The target is a DUF4406 domain-containing protein, and the sequence shown may be just one domain of it. Its binding site is a largely helical surface bordered by a strand, and the binder is a 68-residue miniprotein.

Target sequence: MNIYISGPIEGVDNYREKFERAKRIIEKGENKVINPAGLDLYGLTREQILNLDLVLLNLCDTIYMLKGWESSCGANREFGYALAKGMDIMFERDE

Starting binder: SNEPVEVYQDENGEVKVAPSDDPKKLEKYDKTNREFAERIEKARDLGDKEKQKEIRKEYLEKLKEISQ

The binder's strands lie against target L54, R77, G80, Y81, A84 and K85. Its first helix runs past W69, N76, F79 and L83 to D88, F91 and R93, and its second covers the area around A84. Mutations always refer to the binder, and residues numbered above 68 always belong to the target. All structures and outcomes here are a structural model's predictions, plausible but untested by experiment.

Trial 1 makes Y29H+N33T+I40L, and predicted affinity is much lower. In the starting design, Y29 only grazes the target, N33 hydrogen-bonds to N76 and its backbone, and I40 rests against L83 and F91. The variant cannot be placed reliably, so the cause is uncertain, though threonine may be too short to replace asparagine's bonds.

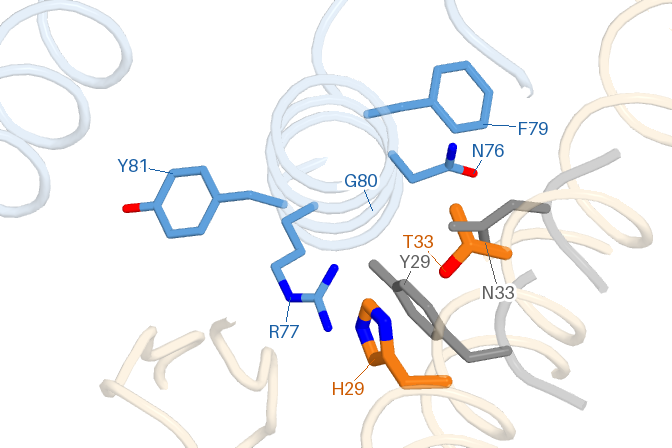
N33T and Y29H near target N76, R77 and F79, with old side chains in gray, new ones in orange and target residues in blue. Here and below, any dashes link polar atoms that lie close in one sampled model; the text follows the consensus of the predictions, so the two can differ.

Trial 2, S1Y+Y29S+N33L, is expected to give a much weaker binder. Positions 1 and 29 make only glancing contact before and after. Binder L33 touches F79 and G80, but leucine has no polar group, and the hydrogen bonds to N76 disappear. Further along the helix, the E41 and R44 salt bridges also go, suggesting that the disturbance spreads.

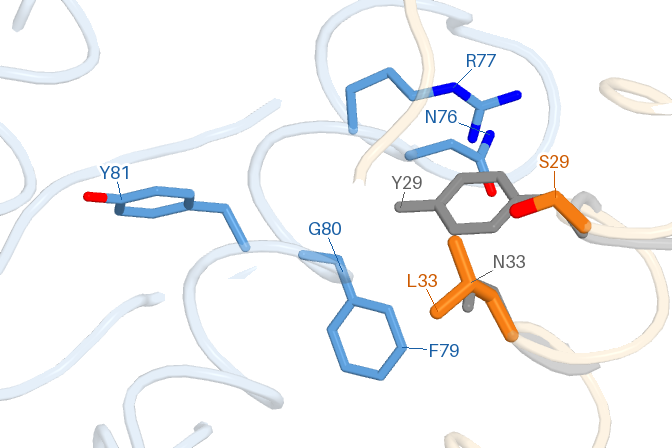
N33L and Y29S beside target N76, R77, F79, G80 and Y81.

Trial 3 combines S1N+N33L+L60I, and predicted affinity falls far below that of the start. No dependable pose emerges. Binder L60 had contacted A84, but the change shared with the previous trial, removing the amide of N33, is the likelier suspect.

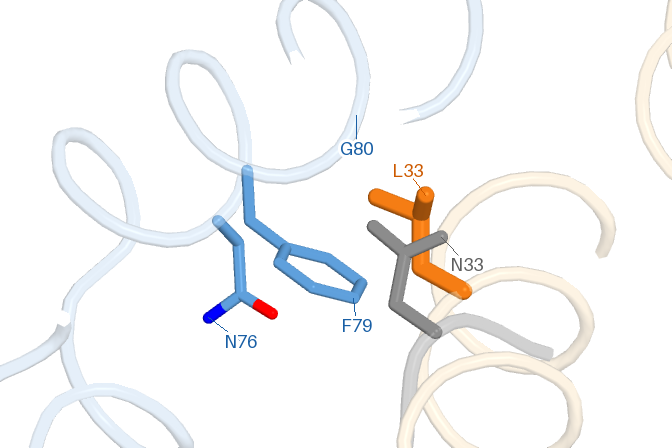
N33L with target N76, F79 and G80.

With N33S+E41A+R56A, trial 4 is expected to bind much more weakly. These mutations remove side chains that bonded to N76, R93 and the backbone of L83 and M87, respectively. The variant's placement is unresolved, and the losses cannot be weighed separately.

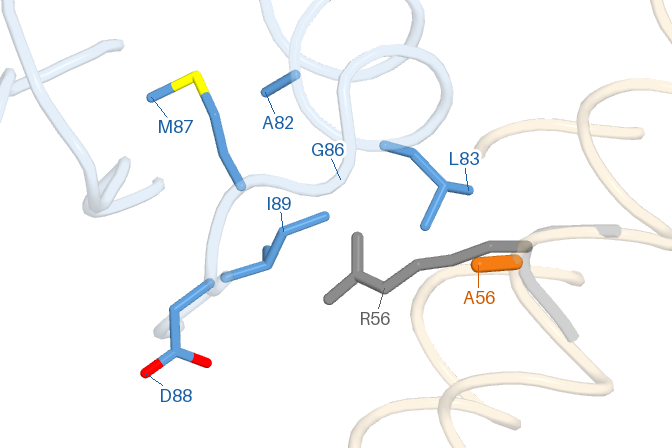
R56A, laid onto the earlier pose, near target L83, G86 and M87.

Trial 5 makes S1D+R44E+L60M, and predicted affinity is lower. Binder D1 gains a backbone hydrogen bond to target R46, and M60 keeps the contact with A84. Binder E44 still bonds to the I89 backbone but loses the salt bridge to D88. Placing one acid near another probably accounts for the decline.

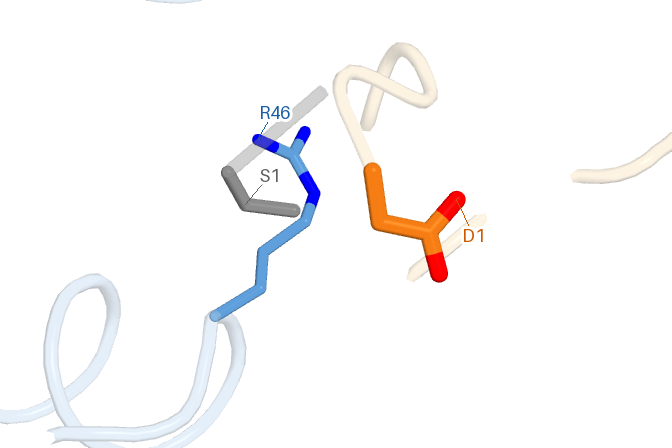
S1D beside target R46, with the old binder laid onto the new pose.

In trial 6, V17M+Y29G+E41Y leaves predicted affinity about the same. The longer M17 adds target L50 to its contacts, G29 leaves the interface, and Y41 stays against F91. Both salt bridges to R93, from binder positions 41 and 45, are lost, while binder D30 gains one to R77. Gains and losses may cancel, and the starting sequence remains the best design so far.

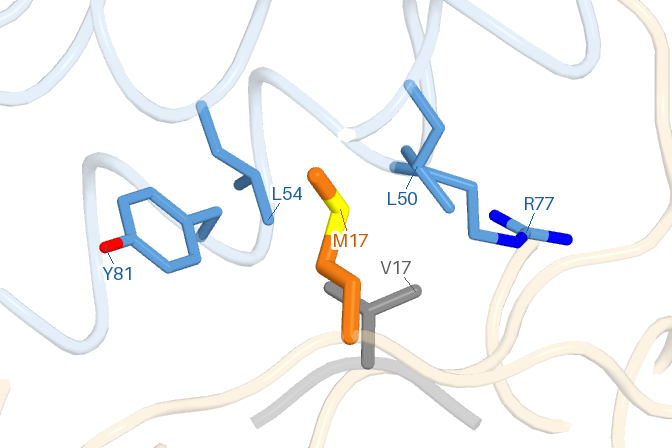
V17M among target L50, L54, R77 and Y81.

Trial 7 tests N2R+I40L+L60Y and is expected to be a far weaker binder. N2 had only brushed target R46, whereas I40 and L60 sat against hydrophobic residues. A different shape at either position might fit poorly, but there is no trustworthy pose to show it.

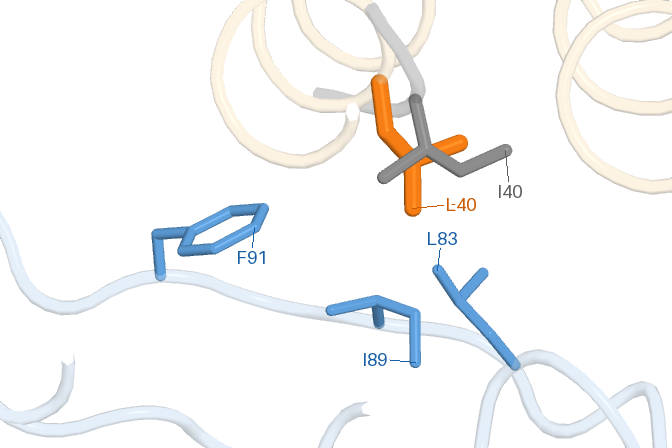
I40L next to target L83, I89 and F91.

Trial 8 introduces S20Q+K28E+D30F, and predicted affinity is higher. Positions 20 and 28 have no lasting target contact in either form. Where D30 barely reached N76, F30 lays its ring against both C73 and N76. This added surface is the likeliest explanation, although binder E3 also gains a salt bridge to target R46, and R44 loses its bond to the I89 backbone. All three mutations carry forward into the new best design so far.

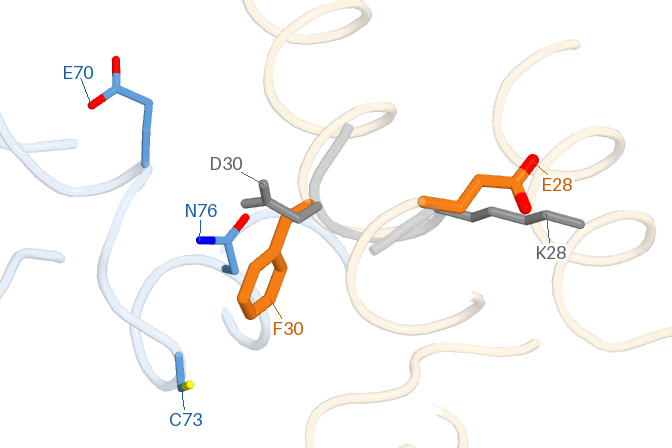
D30F and K28E, with target E70, C73 and N76.

Trial 9 adds V7W+Y29D+R56Q, and predicted affinity drops sharply. Binder W7 touches more of the target, adding R77 and A84, but V15 loses A84, perhaps through crowding. Y29, which in the best design so far hydrogen-bonds to the N76 backbone, becomes an aspartate with no stable contact. Binder Q56 retains only L83. More contact at one position need not improve the whole interface.

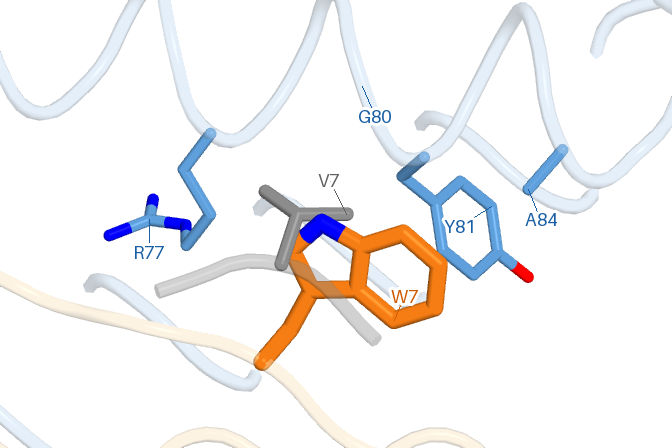
V7W against target R77, G80, Y81 and A84, with the old binder laid onto the new pose.

Trial 10, E3M+A37I+R44Y, is expected to yield a much weaker binder. M3 trades the salt bridge with target R46 for contact with target E47. The small A37 had nestled among W69, F79 and F91; isoleucine loses the last two and touches E70, suggesting it is too large for the space. Binder Y44 bonds to the M87 backbone but cannot form a salt bridge with D88.

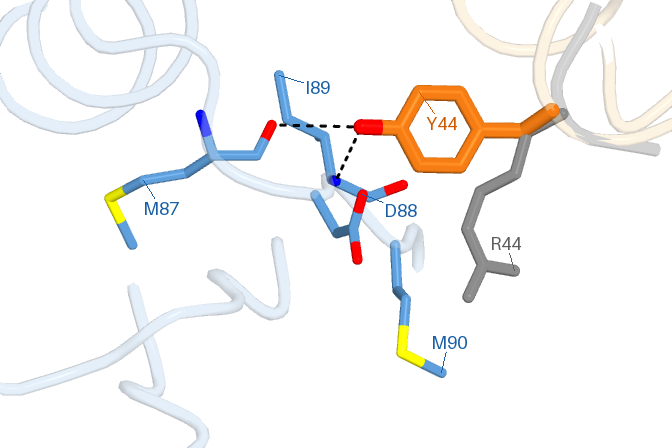
R44Y alongside target M87, D88, I89 and M90.

Trial 11 makes P4G+V5Y+R56T, and predicted affinity is higher. G4 gives up a faint contact with R77. Binder V5 had touched C73, whereas the larger Y5 reaches target L50 and R77, plausibly covering more nonpolar surface. T56 exchanges arginine's bond to the M87 backbone for one to the L83 backbone and sits against A84. No mutation can take sole credit, and all three join the best design so far.

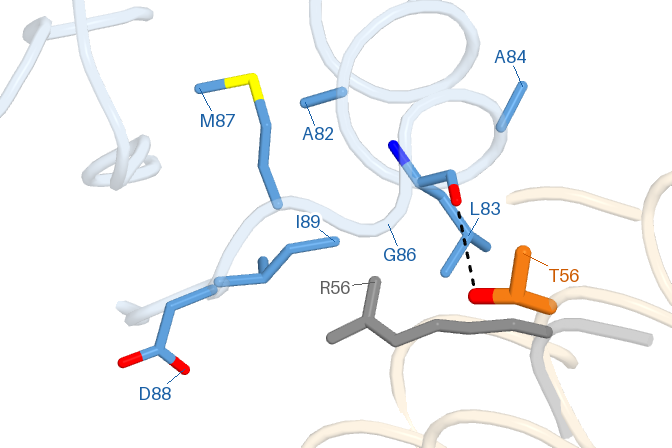
R56T near target L83, A84, G86 and M87.

For trial 12, N33M+E41Q+R44H, predicted affinity is much lower. The mutations remove the amide that bonds to N76 and the charges that pair with R93 and D88. Those losses are a reasonable explanation, though the variant has no reliable pose.

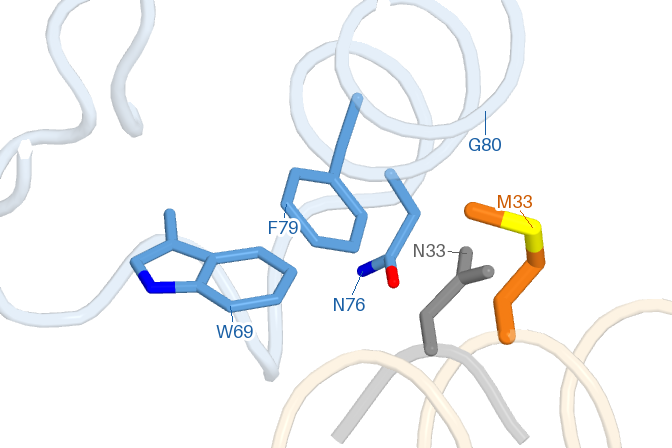
N33M with target W69, N76, F79 and G80.

Trial 13 uses E3M+N33V+R44F, and a much weaker binder is expected. E3 now only skims C73, so it probably matters least. Valine and phenylalanine cannot supply the polar bonds to N76 and D88, and the model finds no convincing placement.

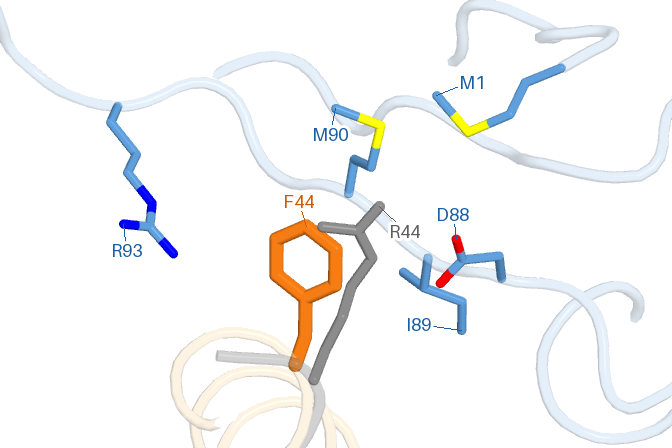
R44F, laid onto the earlier pose, near target D88, I89 and M90.

In trial 14, F30Y+N33I+T56F gives far lower predicted affinity. Tyrosine preserves the ring that met C73 and N76, but the other mutations remove groups able to hydrogen-bond with N76 and the L83 backbone. With the pose uncertain, the effect of Y30 itself remains unknown.

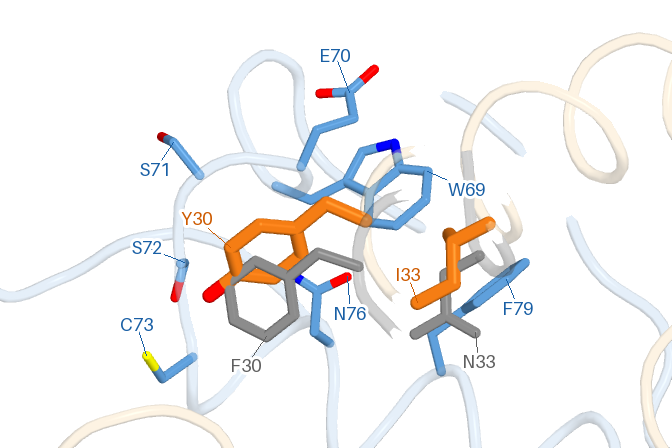
N33I and F30Y near target W69, C73, N76 and F79.

Trial 15 applies F30S+A37F+E41I, and binding is predicted to be much weaker. It removes the ring beside C73 and the charge facing R93, and puts a bulky side chain where alanine met W69, F79 and F91. Crowding would agree with the A37I result, but no firm pose confirms it.

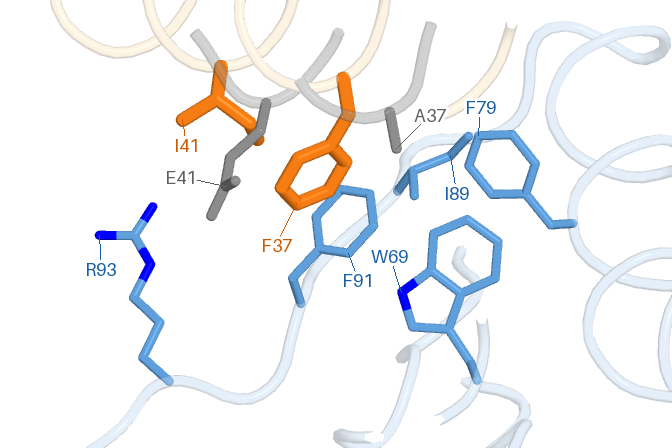
A37F and E41I, laid onto the earlier pose, by target W69, F79, F91 and R93.

Trial 16 makes F30V+I40V+L60Y, and predicted affinity is much lower. Both valines reach less far: binder V30 loses C73 and V40 loses L83. Binder Y60 stays against A84 and adds a hydrogen bond to its backbone, which apparently does not make up for the lost packing.

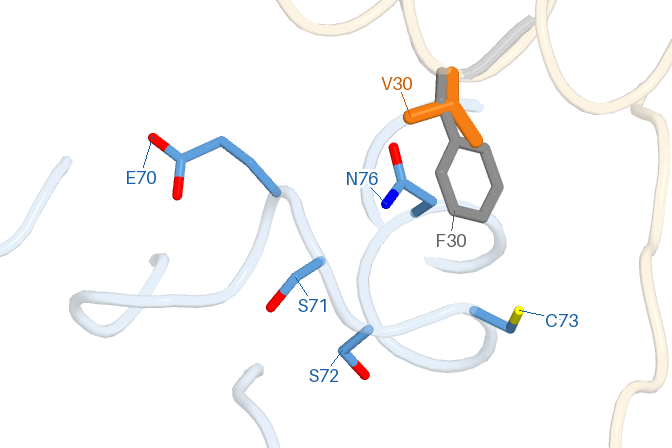
F30V beside target C73 and N76.

The best design overall comes from trial 11 and carries P4G+V5Y+S20Q+K28E+D30F+R56T. Its interface is modelled with confidence, and its predicted affinity is much higher than that of the starting binder.

Final binder: SNEGYEVYQDENGEVKVAPQDDPKKLEEYFKTNREFAERIEKARDLGDKEKQKEITKEYLEKLKEISQ

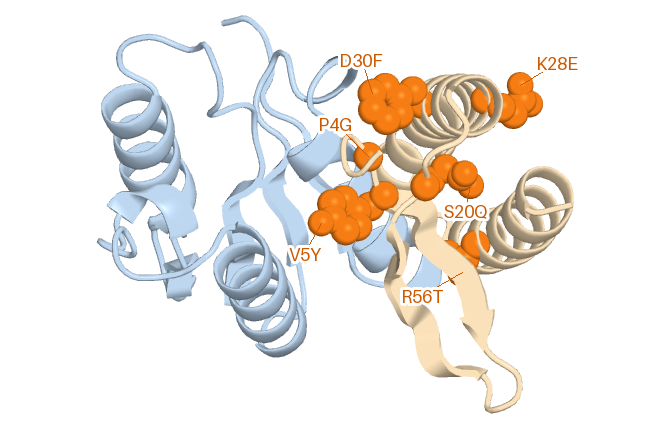
The final complex, with the target in pale blue, the binder in pale orange and the changed side chains as orange spheres.

Because mutations always come in groups, the preferences at single positions are inferences. The predictions favor asparagine at binder position 33, hydrogen-bonding to target N76; every variant that replaces it is expected to bind much more weakly. Around it, they favor phenylalanine at 30 against C73 and N76, a small alanine at 37 among W69, F79 and F91, and isoleucine at 40 spanning L83 and F91. Arginine at 44 complements D88, while the acids at 41 and 45 pair with R93, though those bridges seem more dispensable.

On the binder's strands, the predictions favor tyrosine at 5, reaching target L50 and R77, with valines at 7, 15 and 17 covering the surface around Y81. On the second helix, T56 bonds to the L83 backbone, and Y59 and L60 cover A84. The changes to avoid are replacing N33, adding bulk at 37 and possibly 7, shrinking 30 or 40, and removing the positive charge at 44.